User: The target is a putative restriction endonuclease domain-containing protein from Anoxybacillus thermarum.

Target sequence: MAPPPTPKHQQVVMLLSAEFVAHLRGKTCRVFVSPIDVCFSNDEWVQLDIVIVCDSNKISDDRIIGPPDIIVEVLSPSTAKKDRLIKYRRYEQAGVHEYWIVDPVHEYVEVHVLTDGVYQLLWYVF

Starting binder: RRRRRRRIVFRPNVSSPFFKDPAFLARIIYVVLLFFFGDDDDDDDTEEDPLLLALEFLRRFKNR

The two are predicted to dock like this:
């Protein structure tokens, strides 16, 4: 199990999640926060900071089955650059439609949108 | 931190099928920027104000 999140990390997750929940109220997409298991394949289960799932068939009694529609990850100081690239390519390959990277330490946000199987940067702040 | 100048860049021909409302996107940017800056007490620093940066994003996004 990864180290527990710091209060600062938790606050970012909570503030972003509140905005997503408010925006999606009354729509079919559901917002989930860690801890929750997300199963990309039979042998690949991960826990993510924030996931948004718009296909209710992916929501089982105890986990998310298949790639979420949106992943939002709030980086910790221990995140290695190679881990970020590995995750980026994995989510791209899995068909995750949007991948948001929020780094409170280096103070940037990147939003990537899947277009024809390839992530394209929609917008970023730095 | 030596440099606090923030820049917002977006690609005008890429869109999100889930989040098309520019007001929502500006609010997300505002929340994030407040978090990056917002533990500095009660005094606003007018340079790199999170609200002004979010309004700049909104203006640019609406003009695309």
């Amino acid at each position: 199990m990864a180290p527990p999140p710091t209060p600062k990390h938790q606050q970012v997750v909570m503030l972003l999640s509140a905005e997503f929940v408010a925006h999606l109220r009354g729509k079919t997409c559901r917002v989930f926060v860690s801890p929750i298991d997300v199963c990309f394949s039979n042998d690949e289960w991960v826990q993510l900071d924030i996931v948004i799932v718009c296909d209710s068939n992916k929501i089982s009694d105890d986990r998310i089955i298949g790639p979420p529609d949106i992943i939002v990850e709030v980086l910790s100081p221990s995140t290695a650059k190679k881990d970020r690239l590995i995750k980026y390519r994995r989510y791209e390959q899995a068909g995750v439609h949007e991948y948001w990277i929020v780094d409170p330490v280096h103070e940037y946000v990147e939003v990537h949108v899947l277009t024809d199987g390839v992530y394209q940067l929609l917008w970023y702040v730095f | 931190r030596r440099r606090r100048r923030r820049r917002i860049v977006f690609r005008p021909n890429v869109s999100s099928p889930f989040f098309k409302d520019p007001a929502f996107l500006a609010r997300i940017i505002y929340v994030v920027l407040l978090f990056f800056f917002g533990d500095d007490d009660d005094d606003d620093d007018t340079e790199e104000d999170p609200l002004l940066l979010a309004l700049e994003f909104l203006r640019r996004f609406k003009n695309r």

Expert: All structures and outcomes here come from computational prediction, with nothing measured in a lab.

User: What does F10V+F61Y do to the binder?

Expert: Strand residue F10 grazes target L122 and W123, while F61, in the second helix, has no steady contact. The pair is expected to help and becomes the running best. V10 packs against W123, and Y61 brushes L122 and W123. The smaller valine may let the strand settle, though neither substitution is isolated.

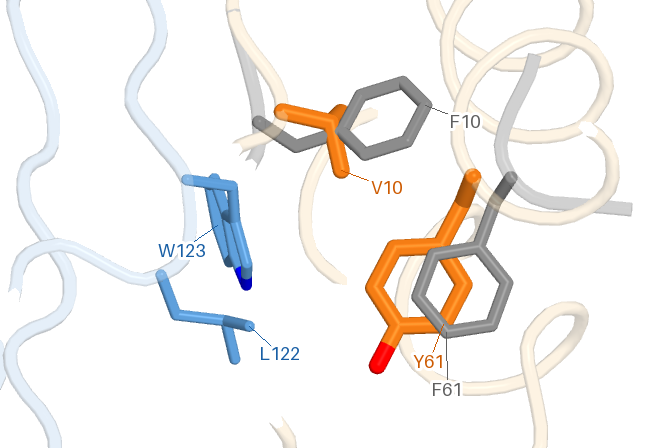
F10V+F61Y beside target L122 and W123, with old side chains gray, new ones orange and target residues blue. Each close-up shows one of several predicted models, with close polar atoms joined by dashes; some don't hold up in repeat predictions, and the text doesn't count them.

User: And F18Y+D40Y?

Expert: Loop residue F18 rests on target C54, D69, I70, H97 and E98, and D40 lies near the like-charged target E107. Predicted binding is unchanged, so neither is kept. Y18 retains the packing and hydrogen-bonds to D69, while Y40 has no lasting contact. Either ring seems to suit position 18.

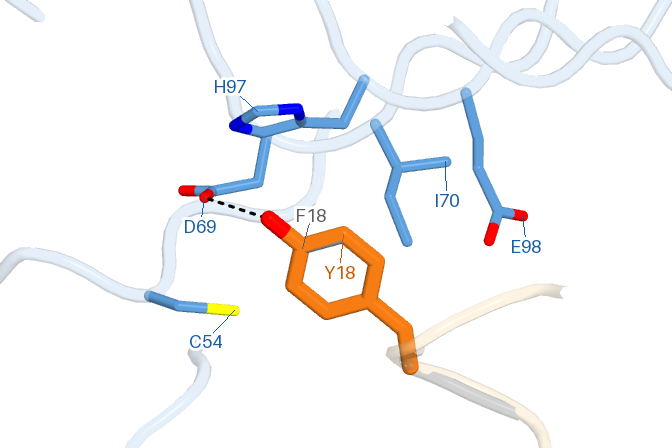
F18Y with target C54, D69, I70, H97 and E98.

User: How about R11M+D39T?

Expert: In the loops, R11 lies against target L121 and L122, and D39 forms a salt bridge with target K8. The design is predicted to be harmless but is not adopted. T39 loses the bridge, while M11 preserves the packing and a backbone hydrogen bond to L122, suggesting that neither charge is essential.

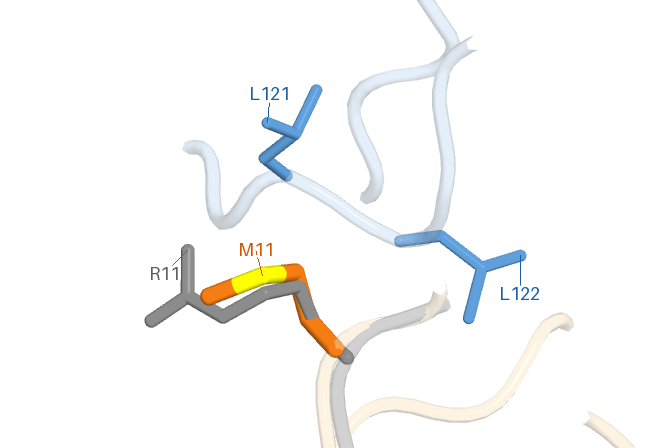
R11M with target L121 and L122.

User: What about L52R?

Expert: L52, in the second helix, has no steady target contact. Predicted binding is unchanged, and leucine stays. Arginine finds no partner either, which probably explains the result.

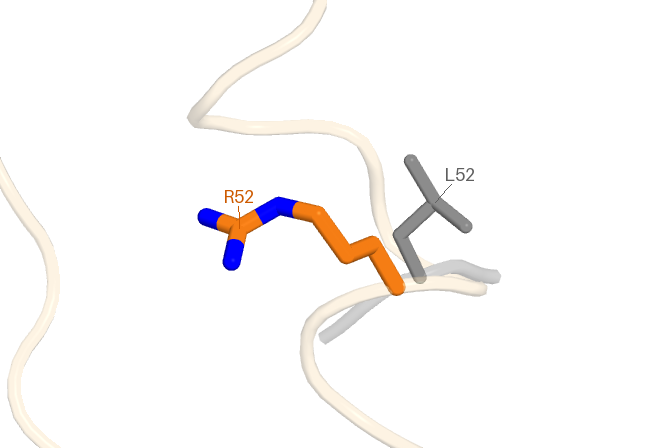
L52R, with no target residue close enough to draw.

User: What happens with V14N+D21M+F36H?

Expert: V14 meets target V113, Q120 and L122, and D21 grazes target H23. F36, in the first helix, covers target D103, P104 and E107 through V109. Predicted binding is sharply reduced, and the binder cannot be placed reliably. Making two hydrophobic contacts more polar may be responsible, but their effects cannot be separated.

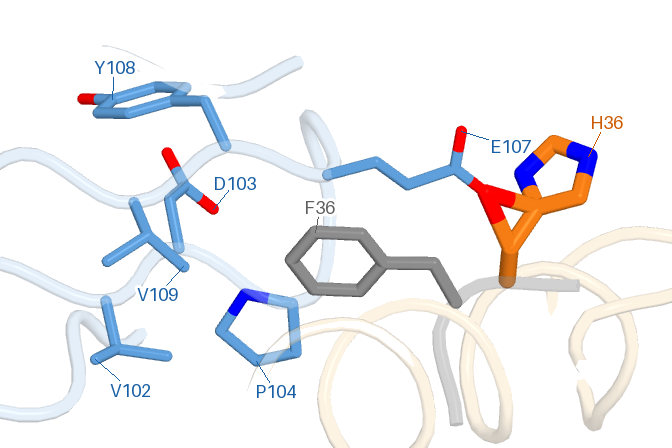
F36H with target V102, D103, P104, E107, Y108 and V109.

User: And R6D+F18E+F35L?

Expert: R6 forms a salt bridge with target E107, F18 occupies the patch around target I70, and F35 contacts target K8, Q11 and V12. This is expected to hurt badly, and no dependable pose emerges. The new acids may be repelled by target E107, D69 and E98.

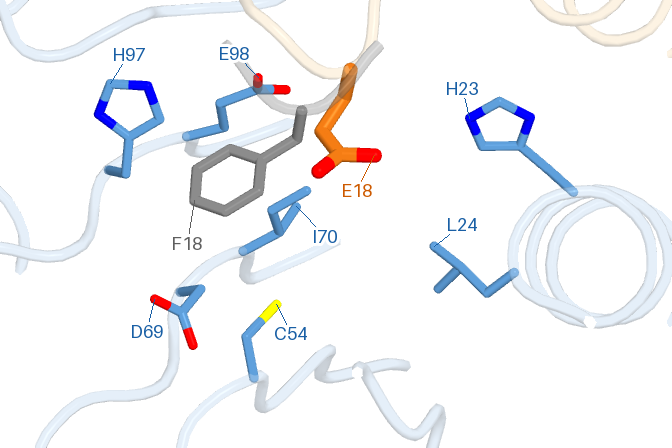
F18E with target residues including C54, D69, I70, H97 and E98.

User: What does F35A do?

Expert: F35 sits in the first helix, against target K8, Q11 and V12. Predicted binding is improved, making this the running best. Alanine only skims the target, but neighboring F36 gains packing with target V102 and a backbone hydrogen bond to K8. Removing the ring plausibly lets the helix seat better.

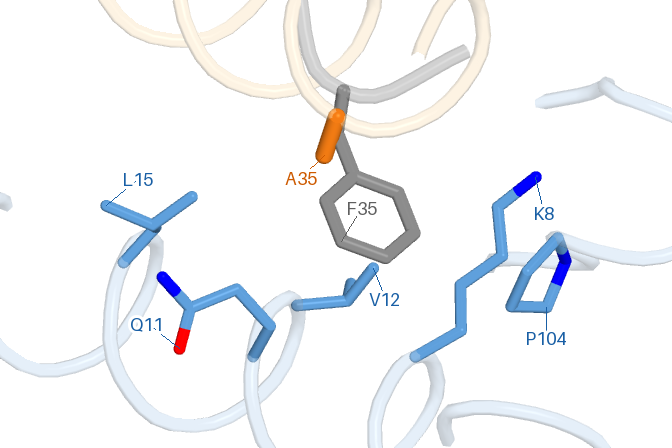
F35A with target K8, Q11, V12, L15 and P104.

User: How does V32M+F36K fare?

Expert: V32 touches target L16, and F36 fills the site around target P104 and Y108. The pair is predicted to be harmful. M32 adds target V102 and V109, but K36 merely brushes target K8. Losing the aromatic packing is the likelier cause.

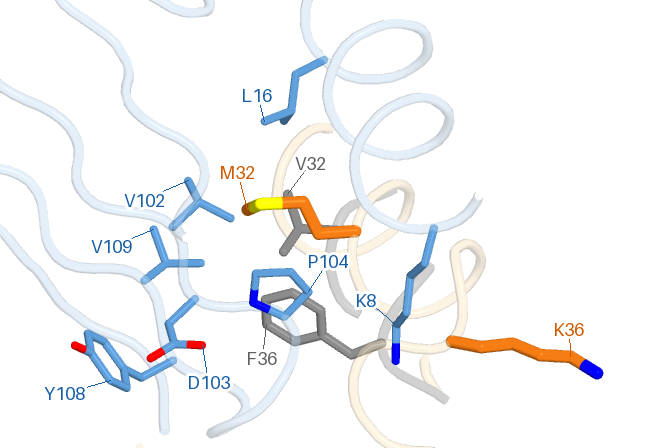
V32M+F36K with target residues including K8, L16, V102 and V109.

User: And F24Y?

Expert: F24, in the first helix, leans on target E19, F20 and H23. Tyrosine is expected to hurt. It hydrogen-bonds to the backbone of E19 and F20 but stops packing against F20, and binder L25 and I28 lose contact with target W100 and L16, respectively. Accommodating the hydroxyl may displace the helix.

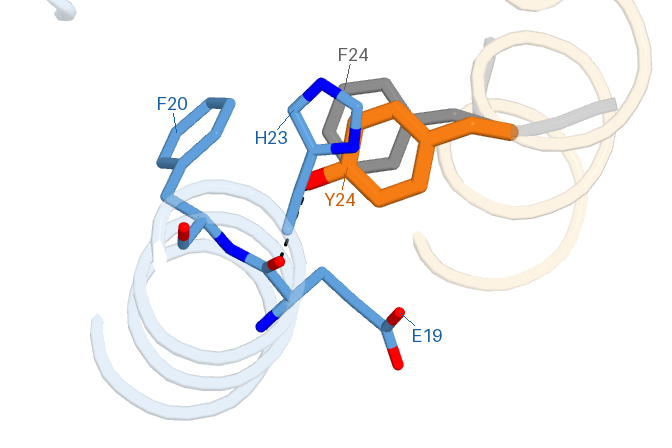
F24Y with target E19, F20 and H23.

User: What about I29M?

Expert: I29, in the same helix, contacts target W123 and V125. Predicted binding is unchanged, so the running best stands. Methionine reaches the same residues, and its length apparently adds nothing.

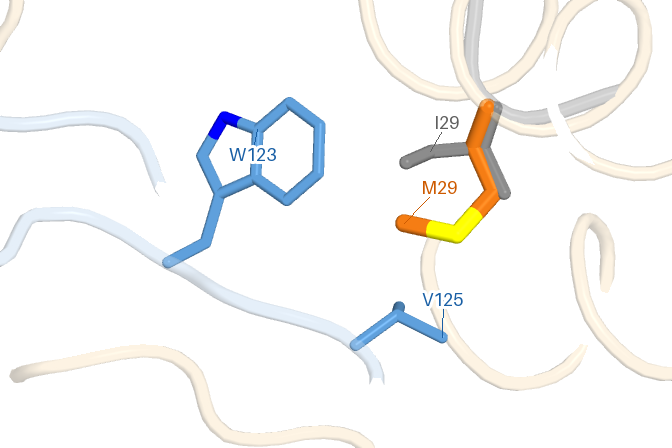
I29M with target W123 and V125.

User: And I29V+V32L?

Expert: I29 rests on target W123 and V125, and V32 on target L16. Predicted binding is greatly improved, and both substitutions carry forward. V29 keeps its partners, while L32 also reaches target V109, which binder F36 gives up. Leucine may fill this hydrophobic gap better, though V29 could contribute too.

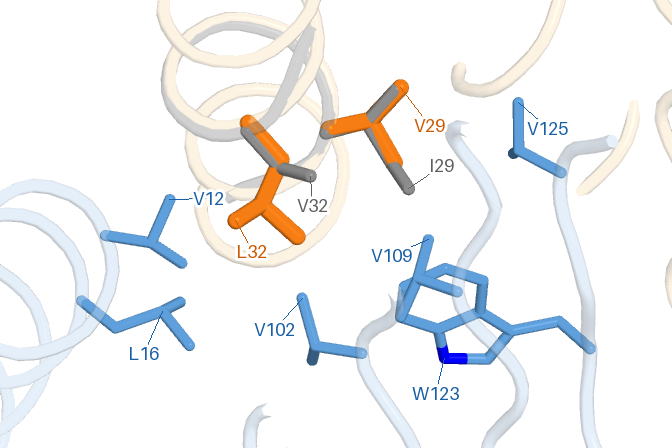
I29V+V32L with target residues including L16, V109, W123 and V125.

User: What comes of V9I+R11N+E47R?

Expert: V9 and R11 pair through their backbones with target Y124 and L122, while loop residue E47 has no steady contact. The design is predicted to be helpful and becomes the running best. I9 adds packing with target F126, N11 hydrogen-bonds to the backbone of target L121, and R47 stays unengaged. Together they may secure the strand pairing.

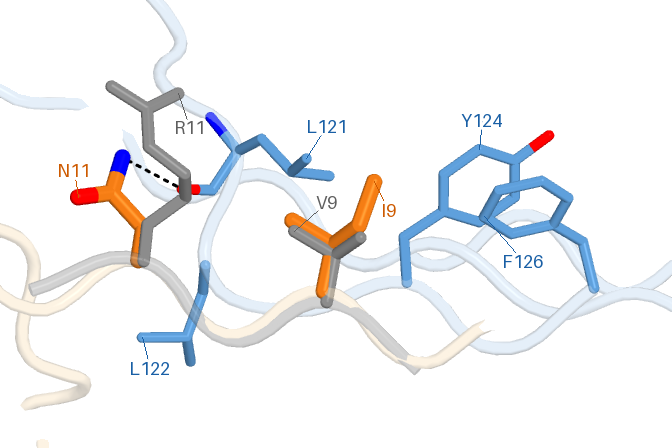
V9I+R11N with target L121, L122, Y124 and F126.

User: How about R6F+R7N+P17M?

Expert: R6 bonds with target E107, R7 pairs with the backbone of target F126, and P17 grazes target E98. The set is predicted to be harmless and is left aside. F6 lies against E107 and F126, perhaps offsetting the lost salt bridge. N7 keeps the pairing, and M17 remains peripheral.

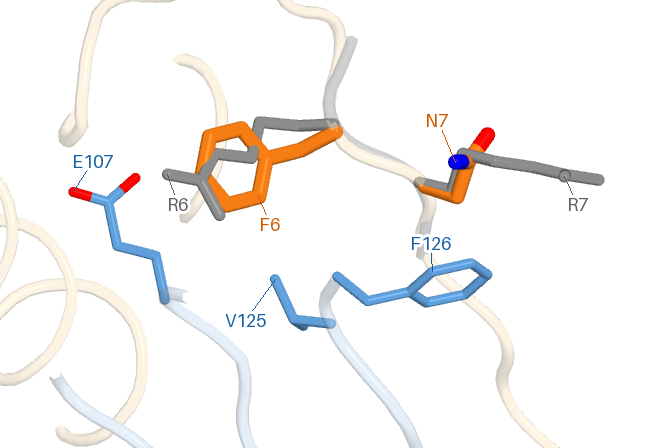
R6F+R7N with target E107, V125 and F126.

User: And N11R+F19D?

Expert: N11 bonds to target L121 and L122, while loop residue F19 nestles among target F20, H23, I70 and W100. Predicted binding is greatly reduced. R11 keeps the backbone pairing, but D19 disengages and binder F18 loses target C54 and D69. Since earlier designs tolerate R11, putting a charge at this largely hydrophobic site is probably the main problem.

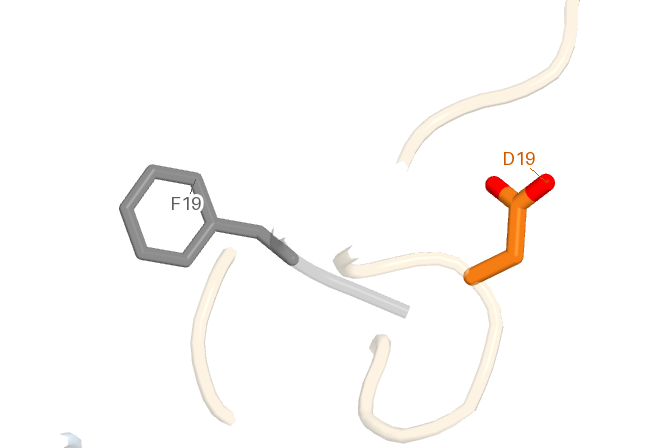
F19D, with the old binder laid onto the new pose and no target residue close enough to draw.

User: What does S15H do?

Expert: Loop residue S15 lightly touches target V113 and L122. Predicted binding is unchanged, and serine stays. Histidine makes the same glancing contacts, suggesting a minor position.

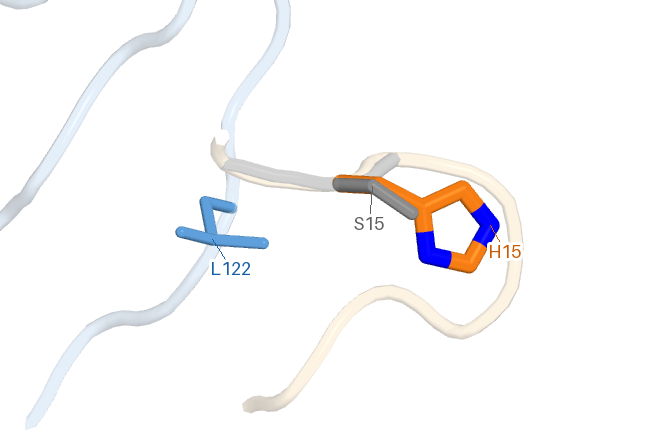
S15H with target L122.

User: What about F18Y+L25V+L33F?

Expert: F18 sits by target D69 and I70, L25 contacts target W100 and W123, and L33 grazes target V125. With all three, predicted binding is unchanged, so none is kept. Y18 hydrogen-bonds to D69 and F33 packs against target E107, V109 and V125, but V25 loses W100. Gains and losses may cancel.

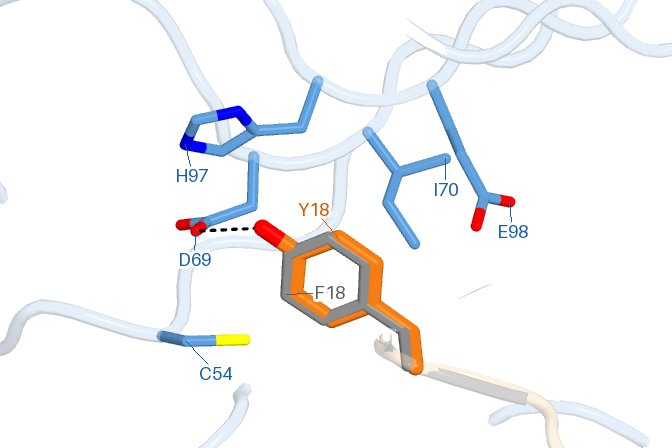
F18Y with target C54, D69, I70, H97 and E98.

User: And R6F+N11R?

Expert: R6 forms its salt bridge with target E107, and N11 bonds to the backbone of target L121 and L122. The pair is predicted to be harmless, and the running best stands. F6 rests on target E107 and F126, and R11 on L121 and L122. Packing may compensate for the lost polar bonds.

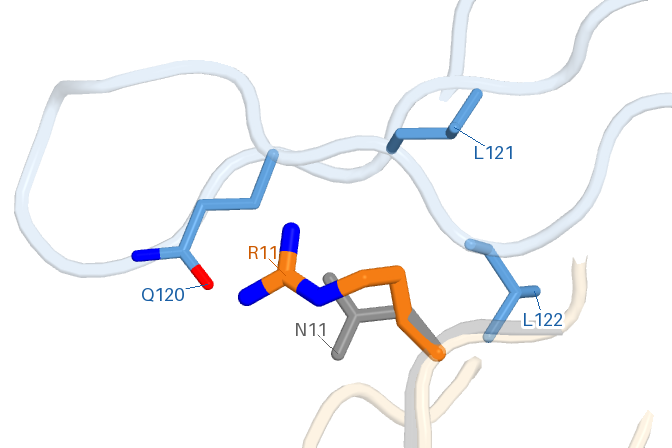
N11R with target Q120, L121 and L122.

User: How does I9Y+V10K+N11I fare?

Expert: I9 and N11 pair with target Y124 and L122, with V10 brushing target L122 and W123. This is predicted to be very harmful. Both backbone pairings disappear, leaving only faint contacts. The new side chains probably pull the strand out of position, though no single one can be blamed.

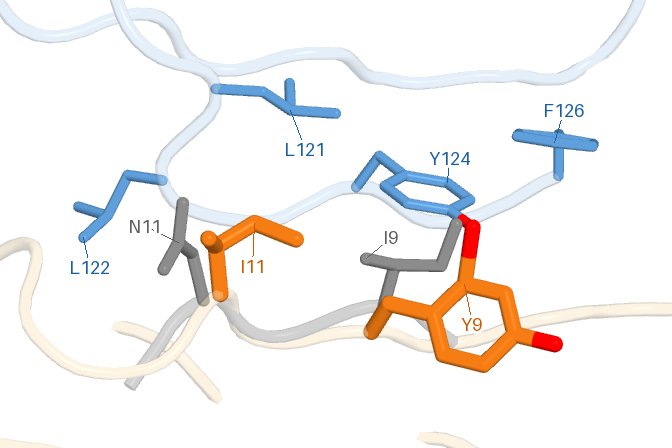
I9Y+N11I with target L121, L122, Y124 and F126.

User: What about A35I?

Expert: A35 skims target K8, V12 and L15. Predicted binding is unchanged, so alanine remains. Isoleucine packs against V12 and L15, suggesting room for a medium side chain without a need for one.

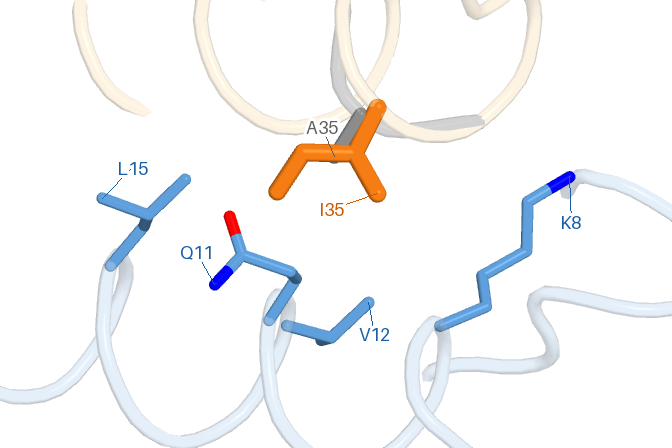
A35I with target K8, Q11, V12 and L15.

User: Which design is best overall?

Expert: It carries V9I+F10V+R11N+I29V+V32L+F35A+E47R+F61Y. Its predicted binding is greatly improved over the start, and its interface is modelled with confidence.

Final sequence: RRRRRRRIIVNPNVSSPFFKDPAFLARIVYVLLLAFFGDDDDDDDTREDPLLLALEFLRRYKNR

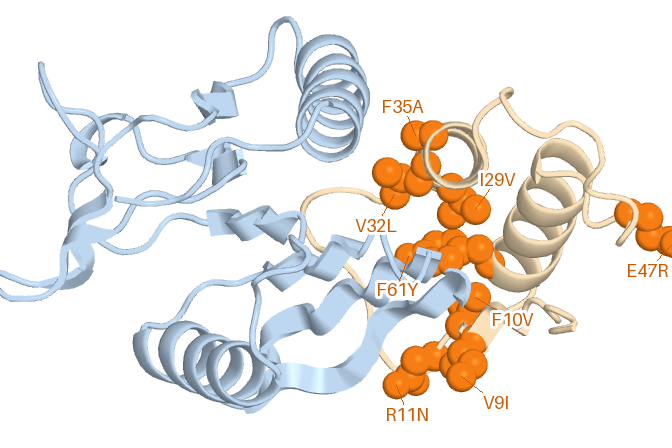
The final complex, with the target pale blue, the binder pale orange and substituted side chains as orange spheres.

User: What does this target want from a binder?

Expert: The predictions favor backbone pairing from binder positions 7, 9 and 11 to target F126, Y124 and L122, with branched hydrophobic residues at 9 and 10. Position 11 accepts asparagine, arginine or methionine. In the following loop, they favor aromatic rings at 18 and 19, around target I70.

Along the first helix, they favor phenylalanine at 24 and 36, with aliphatic residues at 25, 28, 29, 31 and 32 covering target L15, L16, W100, V109 and W123. Valine at 29 combined with leucine at 32 does especially well, and position 35 suits alanine or isoleucine. Binder R4, R6 and R27 form salt bridges with target E107 or E19, though R6 appears replaceable.

They disfavor a hydroxyl on the ring at 24, phenylalanine at 35 and changes that break the strand pairing. Judging from combined substitutions, acids at 18 or 19 and polar or charged residues at 36 are also best avoided.